Designing a nanobody against a DUF3227 domain-containing protein

An arginine on a short loop between helices marks the site where this nanobody meets its target, a DUF3227 domain-containing protein from the TACK group.

Target sequence: MEYSTLRKVIKDSIESGLSVLGDGPKDAIITHFLKRYRLRSLEDVAEYSKEFEEFLKLVFGAGAMYLLKAIVKKMFENLDLEYISTEMSFSEAVSEVRKMVKPIR

Starting nanobody: QVQLQESGGGLVQAGGSLRLSCAVSGSISNLLSVGWYRQAPGKQREFVASISTRGTTRYRDSVKGRFTISRDNAKNTVYLQMNSLKPEDTAVYYCNAIVENPVIPIIDDEYWGQGTQVTVSS

This is the structural model for those sequences.
């Protein structure tokens, strides 16, 4: 898998997972996250997964866990992977799927 | 209110070096990060580098290994050391601060300096 494909999968999975909040709240969360961490796109979460996890915890407190798990589930579905739903954090899940990226020559 | 004052711009030949300074003053107790952006005529403003108050740095790929961002906490000043300068680095460089809102912490305020010109001749 190309790294650019993984970056797009991460972006799409975040948008899908946050859509349960409605388009307004989803767009606000994304806008404020990107501003806070000086990022151009949710694709950058491939390198900043801990920051995204921290931001959702800032906004939702304990409720962030449910959103983060929904996003991880979407990410594994989009990669045709079996999702084991229990103990993997969002940043651990991103680290795991990055291992599927082909080395650049 | 937060004020940002850039300095250190100028004219330099390709391969040369400059150090930009951003002095940060005002209500800075909730400062999260300071960054550098640049804009060449007719182009979009682009991210160059940033440093958080915790010391985490980030760089645009095209400047990695050539530019170094650092912070002097005693002076509340952020530096951008620019080495191996190329003509494509020619731009107005802007300092930017992200400050956490003291009332609603997830809503951050953004402040910009006036910019300093960097010109790299071939």

That arginine is target R38, initially surrounded by binder S33, Y37, F47, R58, N96 and I98. Numbering runs sequentially along each chain, without an antibody scheme, and CDR1 to CDR3 are the nanobody's binding loops. All structures and substitution effects here are computed predictions, not measurements. Each candidate is made from the current lead, the best design so far, and compared with it.

What happens when R58→A and I106→Y are made together? Binder R58 in CDR2 hydrogen-bonds to the backbone of target Y37 and R38 and rests against Y48, while I106 in CDR3 touches target L58 and V59. The predicted effect is negative. No reliable arrangement of the complex emerges, and neither substitution can be blamed alone.

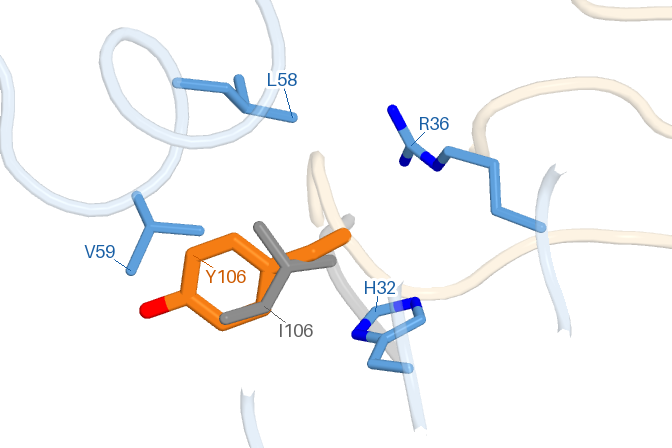
I106→Y near target H32, R36, L58 and V59, with the old side chain gray, the new one orange and target residues blue. Dashes in these pictures mark polar contacts in a single prediction; the text follows the consensus of the predictions, so the two can differ.

How does I98→V fare, given that this CDR3 isoleucine lies against target R38? It has a negative predicted effect. The binder's placement becomes uncertain, but the missing methyl group may have helped seat the arginine.

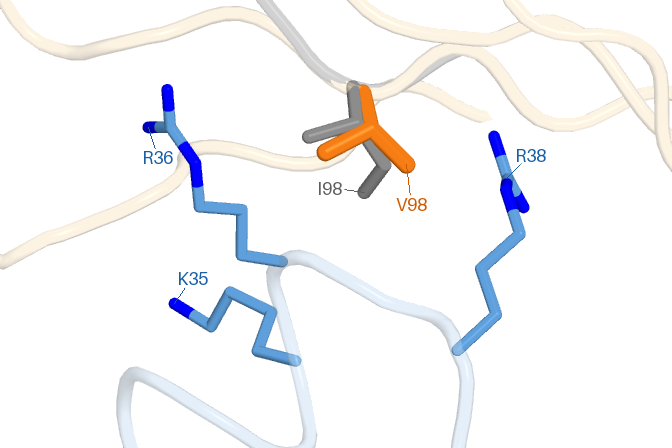
I98→V laid onto the earlier pose, with target K35, R36 and R38.

What follows from S33→D with R54→L? Binder S33 in CDR1 hydrogen-bonds to target R38, and R54 in CDR2 has no consistent partner. The predicted effect is strongly positive, and this candidate becomes the current lead. D33 keeps a backbone hydrogen bond to R38, adds a salt bridge to it and touches target Y37. L54 lies against target K50 and E51, and binder S52 now engages target Y37 and E51. Charge pairing and new packing may both contribute, though their shares cannot be separated.

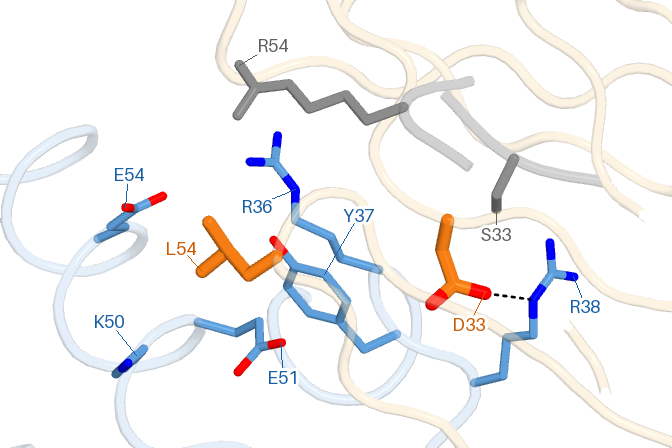
S33→D and R54→L, with target Y37, R38, K50 and E51.

What does R58→F do, where the binder's arginine now hydrogen-bonds to the backbone of target R38 and touches L39? The predicted effect is strongly negative. The complex cannot be modelled with confidence, plausibly because phenylalanine has no donor for that bond.

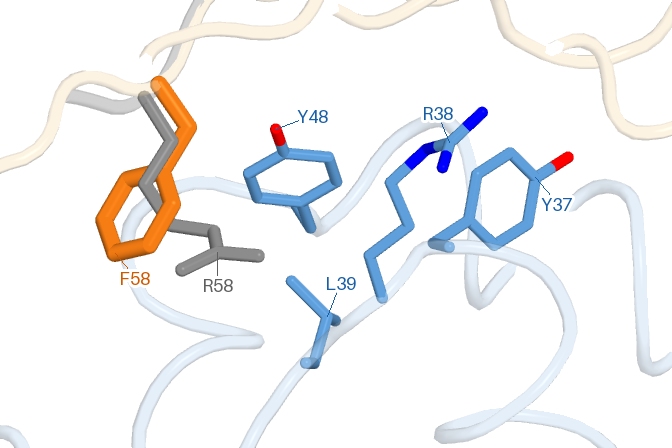
R58→F beside target Y37, R38, L39 and Y48.

And R58→Y, at the same backbone contact, paired with L32→E in CDR1, where the leucine leans on target R36? This pair is strongly negative in predicted effect and yields no dependable placement. Tyrosine may be unable to reproduce arginine's bonding geometry, but the loss of leucine could also matter.

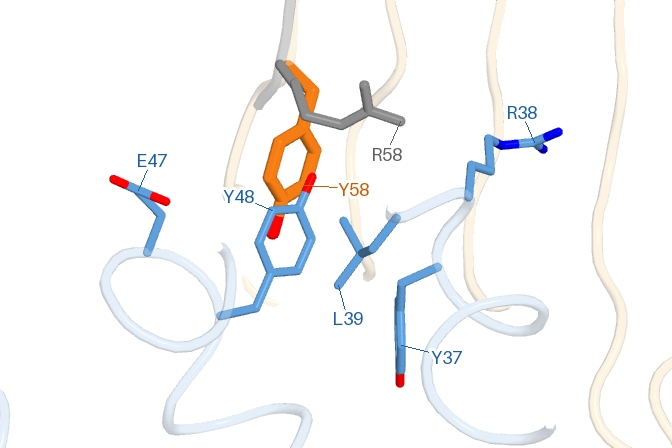
R58→Y laid onto the earlier pose, with target Y37, R38, L39 and Y48.

How do S50→F and D108→N work out? Binder S50 in CDR2 grazes target R38 and Y48, and D108 in CDR3 forms a salt bridge with target R36. A large negative effect is predicted, with the binder's position unresolved. A phenyl ring might crowd the space around R38, although this candidate does not isolate it.

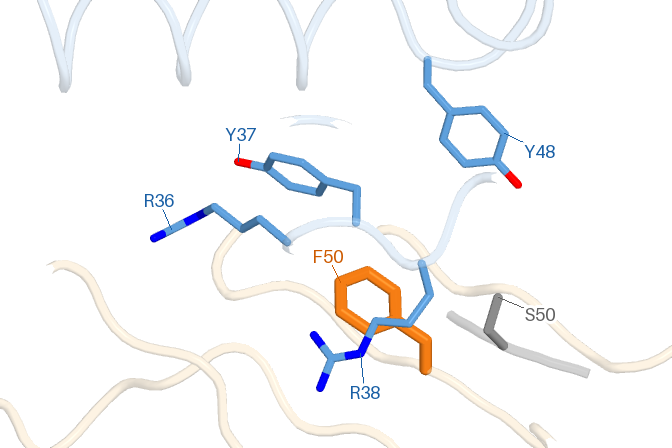
S50→F among target R36, Y37, R38 and Y48.

What comes of A97→I, at a CDR3 alanine that only brushes target R38? The predicted effect is neutral, so the current lead keeps alanine. Isoleucine makes the same marginal contact, suggesting that its extra bulk adds little to the interface.

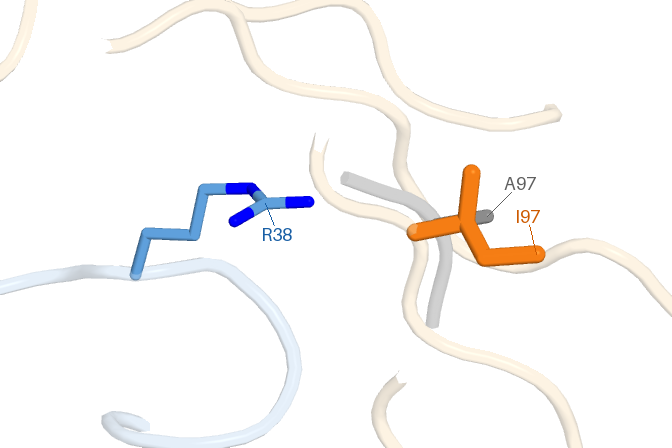
A97→I with target R38.

What about T57→F, where the CDR2 threonine makes glancing contact with target Y48? Here the predicted effect is strongly negative. The phenylalanine finds no stable partner, and binder I106 shifts from target L58 to V59. These small changes do not explain so large a loss.

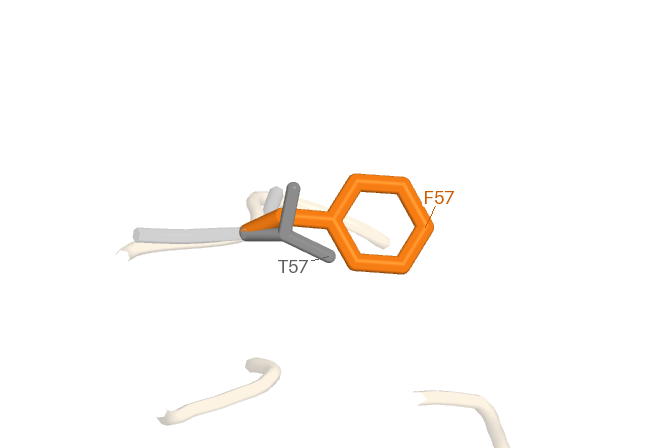
T57→F, with the old binder laid onto the new pose.

How does I106→Y behave alone? In the current lead, the isoleucine touches target L58 and makes backbone hydrogen bonds to H32 and R36. Its replacement has a strongly negative predicted effect. Tyrosine reaches target L58 and V59, but binder L32 loses target R36, and binder D33 and S52 lose target Y37. Accommodating the larger ring may shift the other loops.

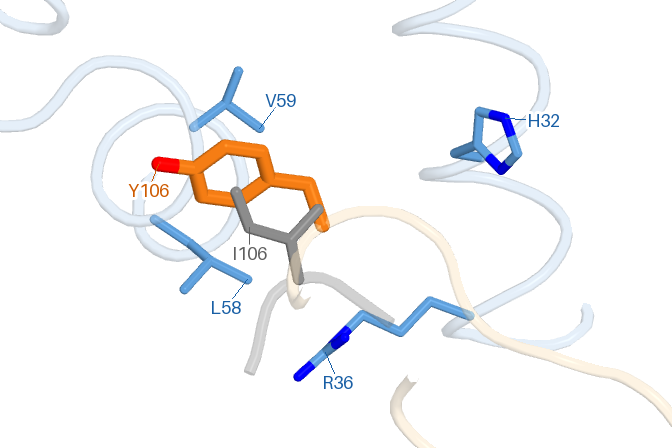
I106→Y with target H32, R36, L58 and V59.

What results from T53→S, at a CDR2 position with no persistent target contact? The predicted effect is positive, and the substitution joins D33 and L54 in the current lead. Serine has no regular partner either, though binder I106 gains contact with target V59. The contacts offer no direct explanation; perhaps the unbranched residue lets the loop settle more easily.

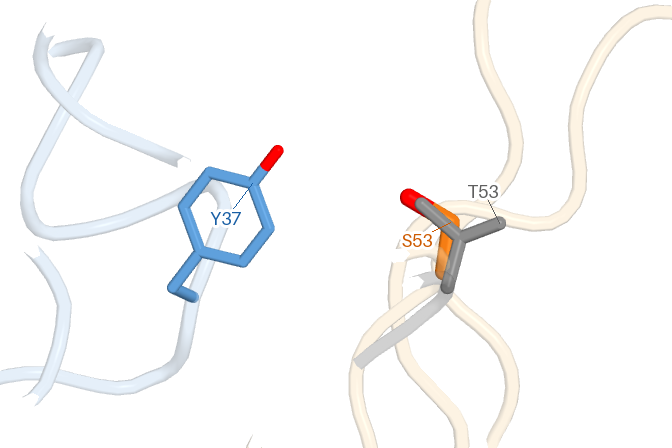
T53→S near target Y37.

What does L32→P bring, replacing the leucine that rests on target R36? It brings a large negative predicted effect. Proline does not hold that contact, binder D33 and S52 part from target Y37, and S52 loses its hydrogen bond to target E51. Proline's restricted backbone may reshape CDR1.

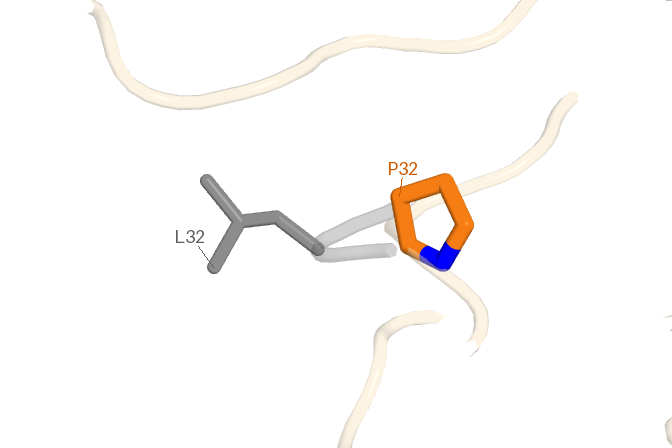
L32→P, with the old binder laid onto the new pose.

How does the design respond to L54→N, where leucine lies along target K50, E51 and E54? The predicted effect is strongly negative. Asparagine makes no lasting contact, and binder L32, D33 and S52 lose packing against target R36 or Y37. Charged side chains have hydrocarbon stems, which leucine probably covers better than a small polar amide can.

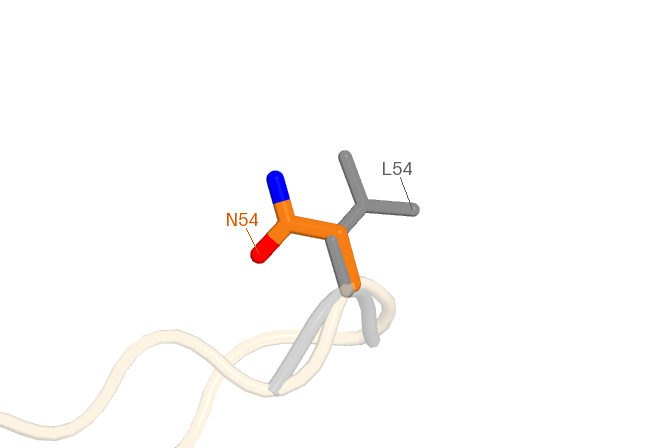
L54→N, with the old binder laid onto the new pose.

And L54→E, facing those same target residues? This too has a strongly negative predicted effect, leaving no trustworthy model of the complex. Glutamate could in principle pair with target K50, but it gives up nonpolar surface and may be repelled by E51 and E54.

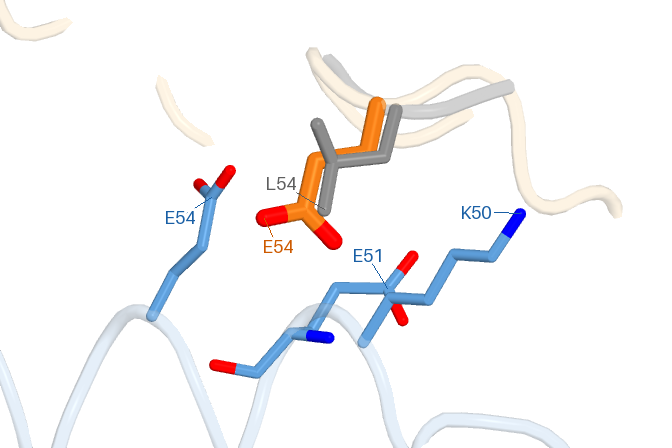
L54→E laid onto the earlier pose, with target K50, E51 and E54.

What happens with S53→L and I98→E, when the serine has no regular partner and the isoleucine sits against target R38? Together they give a strongly negative predicted effect and an uncertain placement. Bulk at 53 or lost packing at 98 would each fit the earlier single substitutions, and either could be responsible.

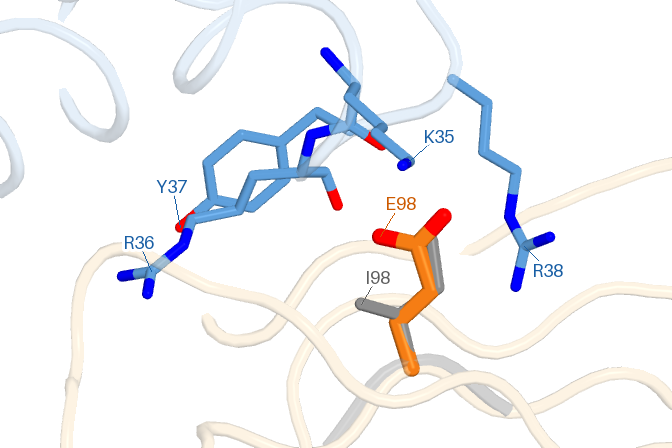
I98→E laid onto the earlier pose, with target K35, R36, Y37 and R38.

Where does V34→Y leave the design, given that this CDR1 valine scarcely reaches target R38? The predicted effect is large and negative. The new tyrosine does not engage the target, and although binder Y37 gains packing against R38, binder N96 loses its packing and backbone hydrogen bond there. The ring may distort the arginine's pocket indirectly.

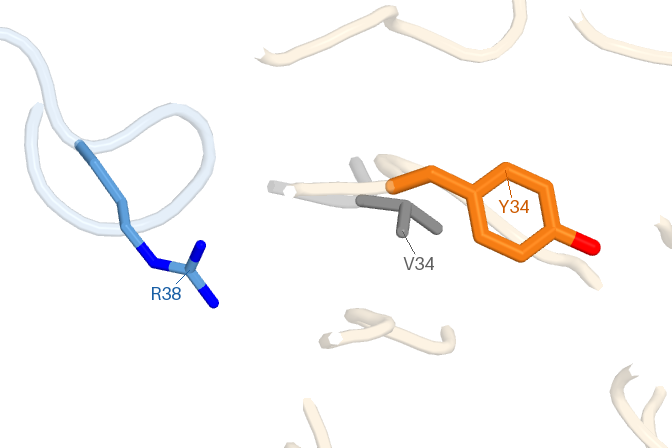
V34→Y with target R38.

What do D33→S and D108→Y do together? Binder D33 touches target Y37 and forms a salt bridge with R38, while D108 forms one with target R36. Their predicted effect is negative. Serine retains hydrogen bonding to R38 without the charge pair or the Y37 contact, and tyrosine lies against target K35. Weaker anchoring of R38 is a plausible cause, but the tyrosine may contribute.

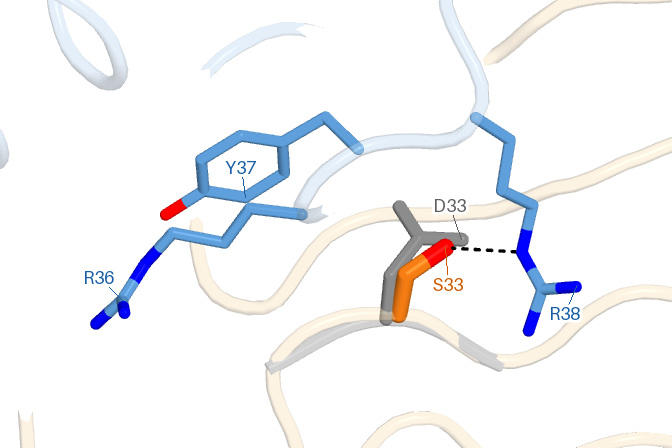
D33→S beside target R36, Y37 and R38.

What about D108→S alone, replacing the aspartate that lies against target R36 and pairs with its charge? A positive effect is predicted, making this candidate the current lead. Serine only skims target K35 and R36, but binder I98 and E100 gain packing against R36, and D33 against R38. With E100 available as a charge partner, a small residue at 108 may let its neighbours close in, which the larger asparagine and tyrosine might not allow.

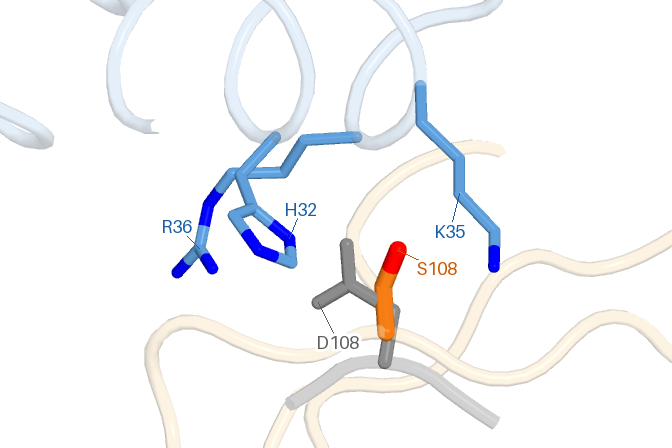
D108→S with target H32, K35 and R36.

How does S52→D turn out, where the CDR2 serine touches target Y37 and hydrogen-bonds to E51? The predicted effect is strongly negative. Aspartate holds no contact, binder L54 separates from target K50 and E51, and D33 from target Y37. Swapping a hydroxyl donor for a negative charge probably repels E51.

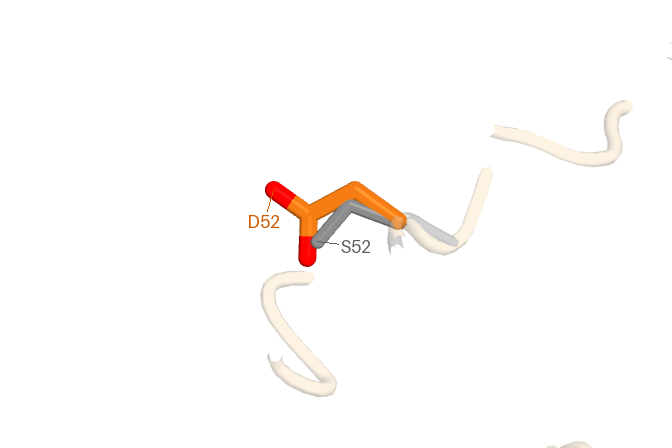
S52→D, with the old binder laid onto the new pose.

The best design overall carries S33→D, T53→S, R54→L and D108→S. Their combined predicted effect relative to the start is strongly positive, and the interface is modelled with confidence.

Final nanobody: QVQLQESGGGLVQAGGSLRLSCAVSGSISNLLDVGWYRQAPGKQREFVASISSLGTTRYRDSVKGRFTISRDNAKNTVYLQMNSLKPEDTAVYYCNAIVENPVIPIISDEYWGQGTQVTVSS

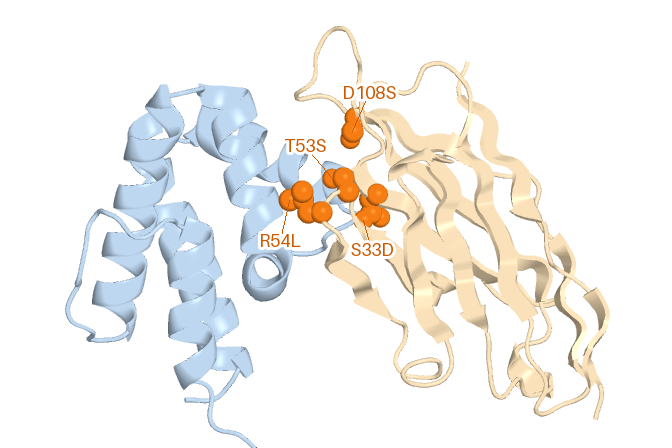
The final complex, with the target pale blue, the binder pale orange and side chains that differ from the start as orange spheres.

The predictions favor a binder that surrounds target R38 with complementary chemistry: acids at binder positions 33 and 110, a hydrogen-bonding asparagine at 96, isoleucine at 98 for packing, and arginine at 58 to bond with the target backbone. Target R36 is met by binder L32 and I98, a salt bridge from E100 and the backbone of P105. Nearby at 108, serine is preferred to another acid.

Along the target helix bearing E51, the predictions favor uncharged binder residues: hydroxyl side chains at 52 and 56 for hydrogen bonding, leucine at 54 for packing, and a small serine at 53. Binder I106 covers a separate patch formed by target H32, F55 and V59.

They disfavor aromatic replacements at binder positions 34, 57, 58 and 106, proline at 32, a shorter side chain at 98, an acid at 52, and polar or acidic residues at 54. Although the site is rich in charged residues, its modelled interface appears to depend as much on close nonpolar fit as on charge pairing.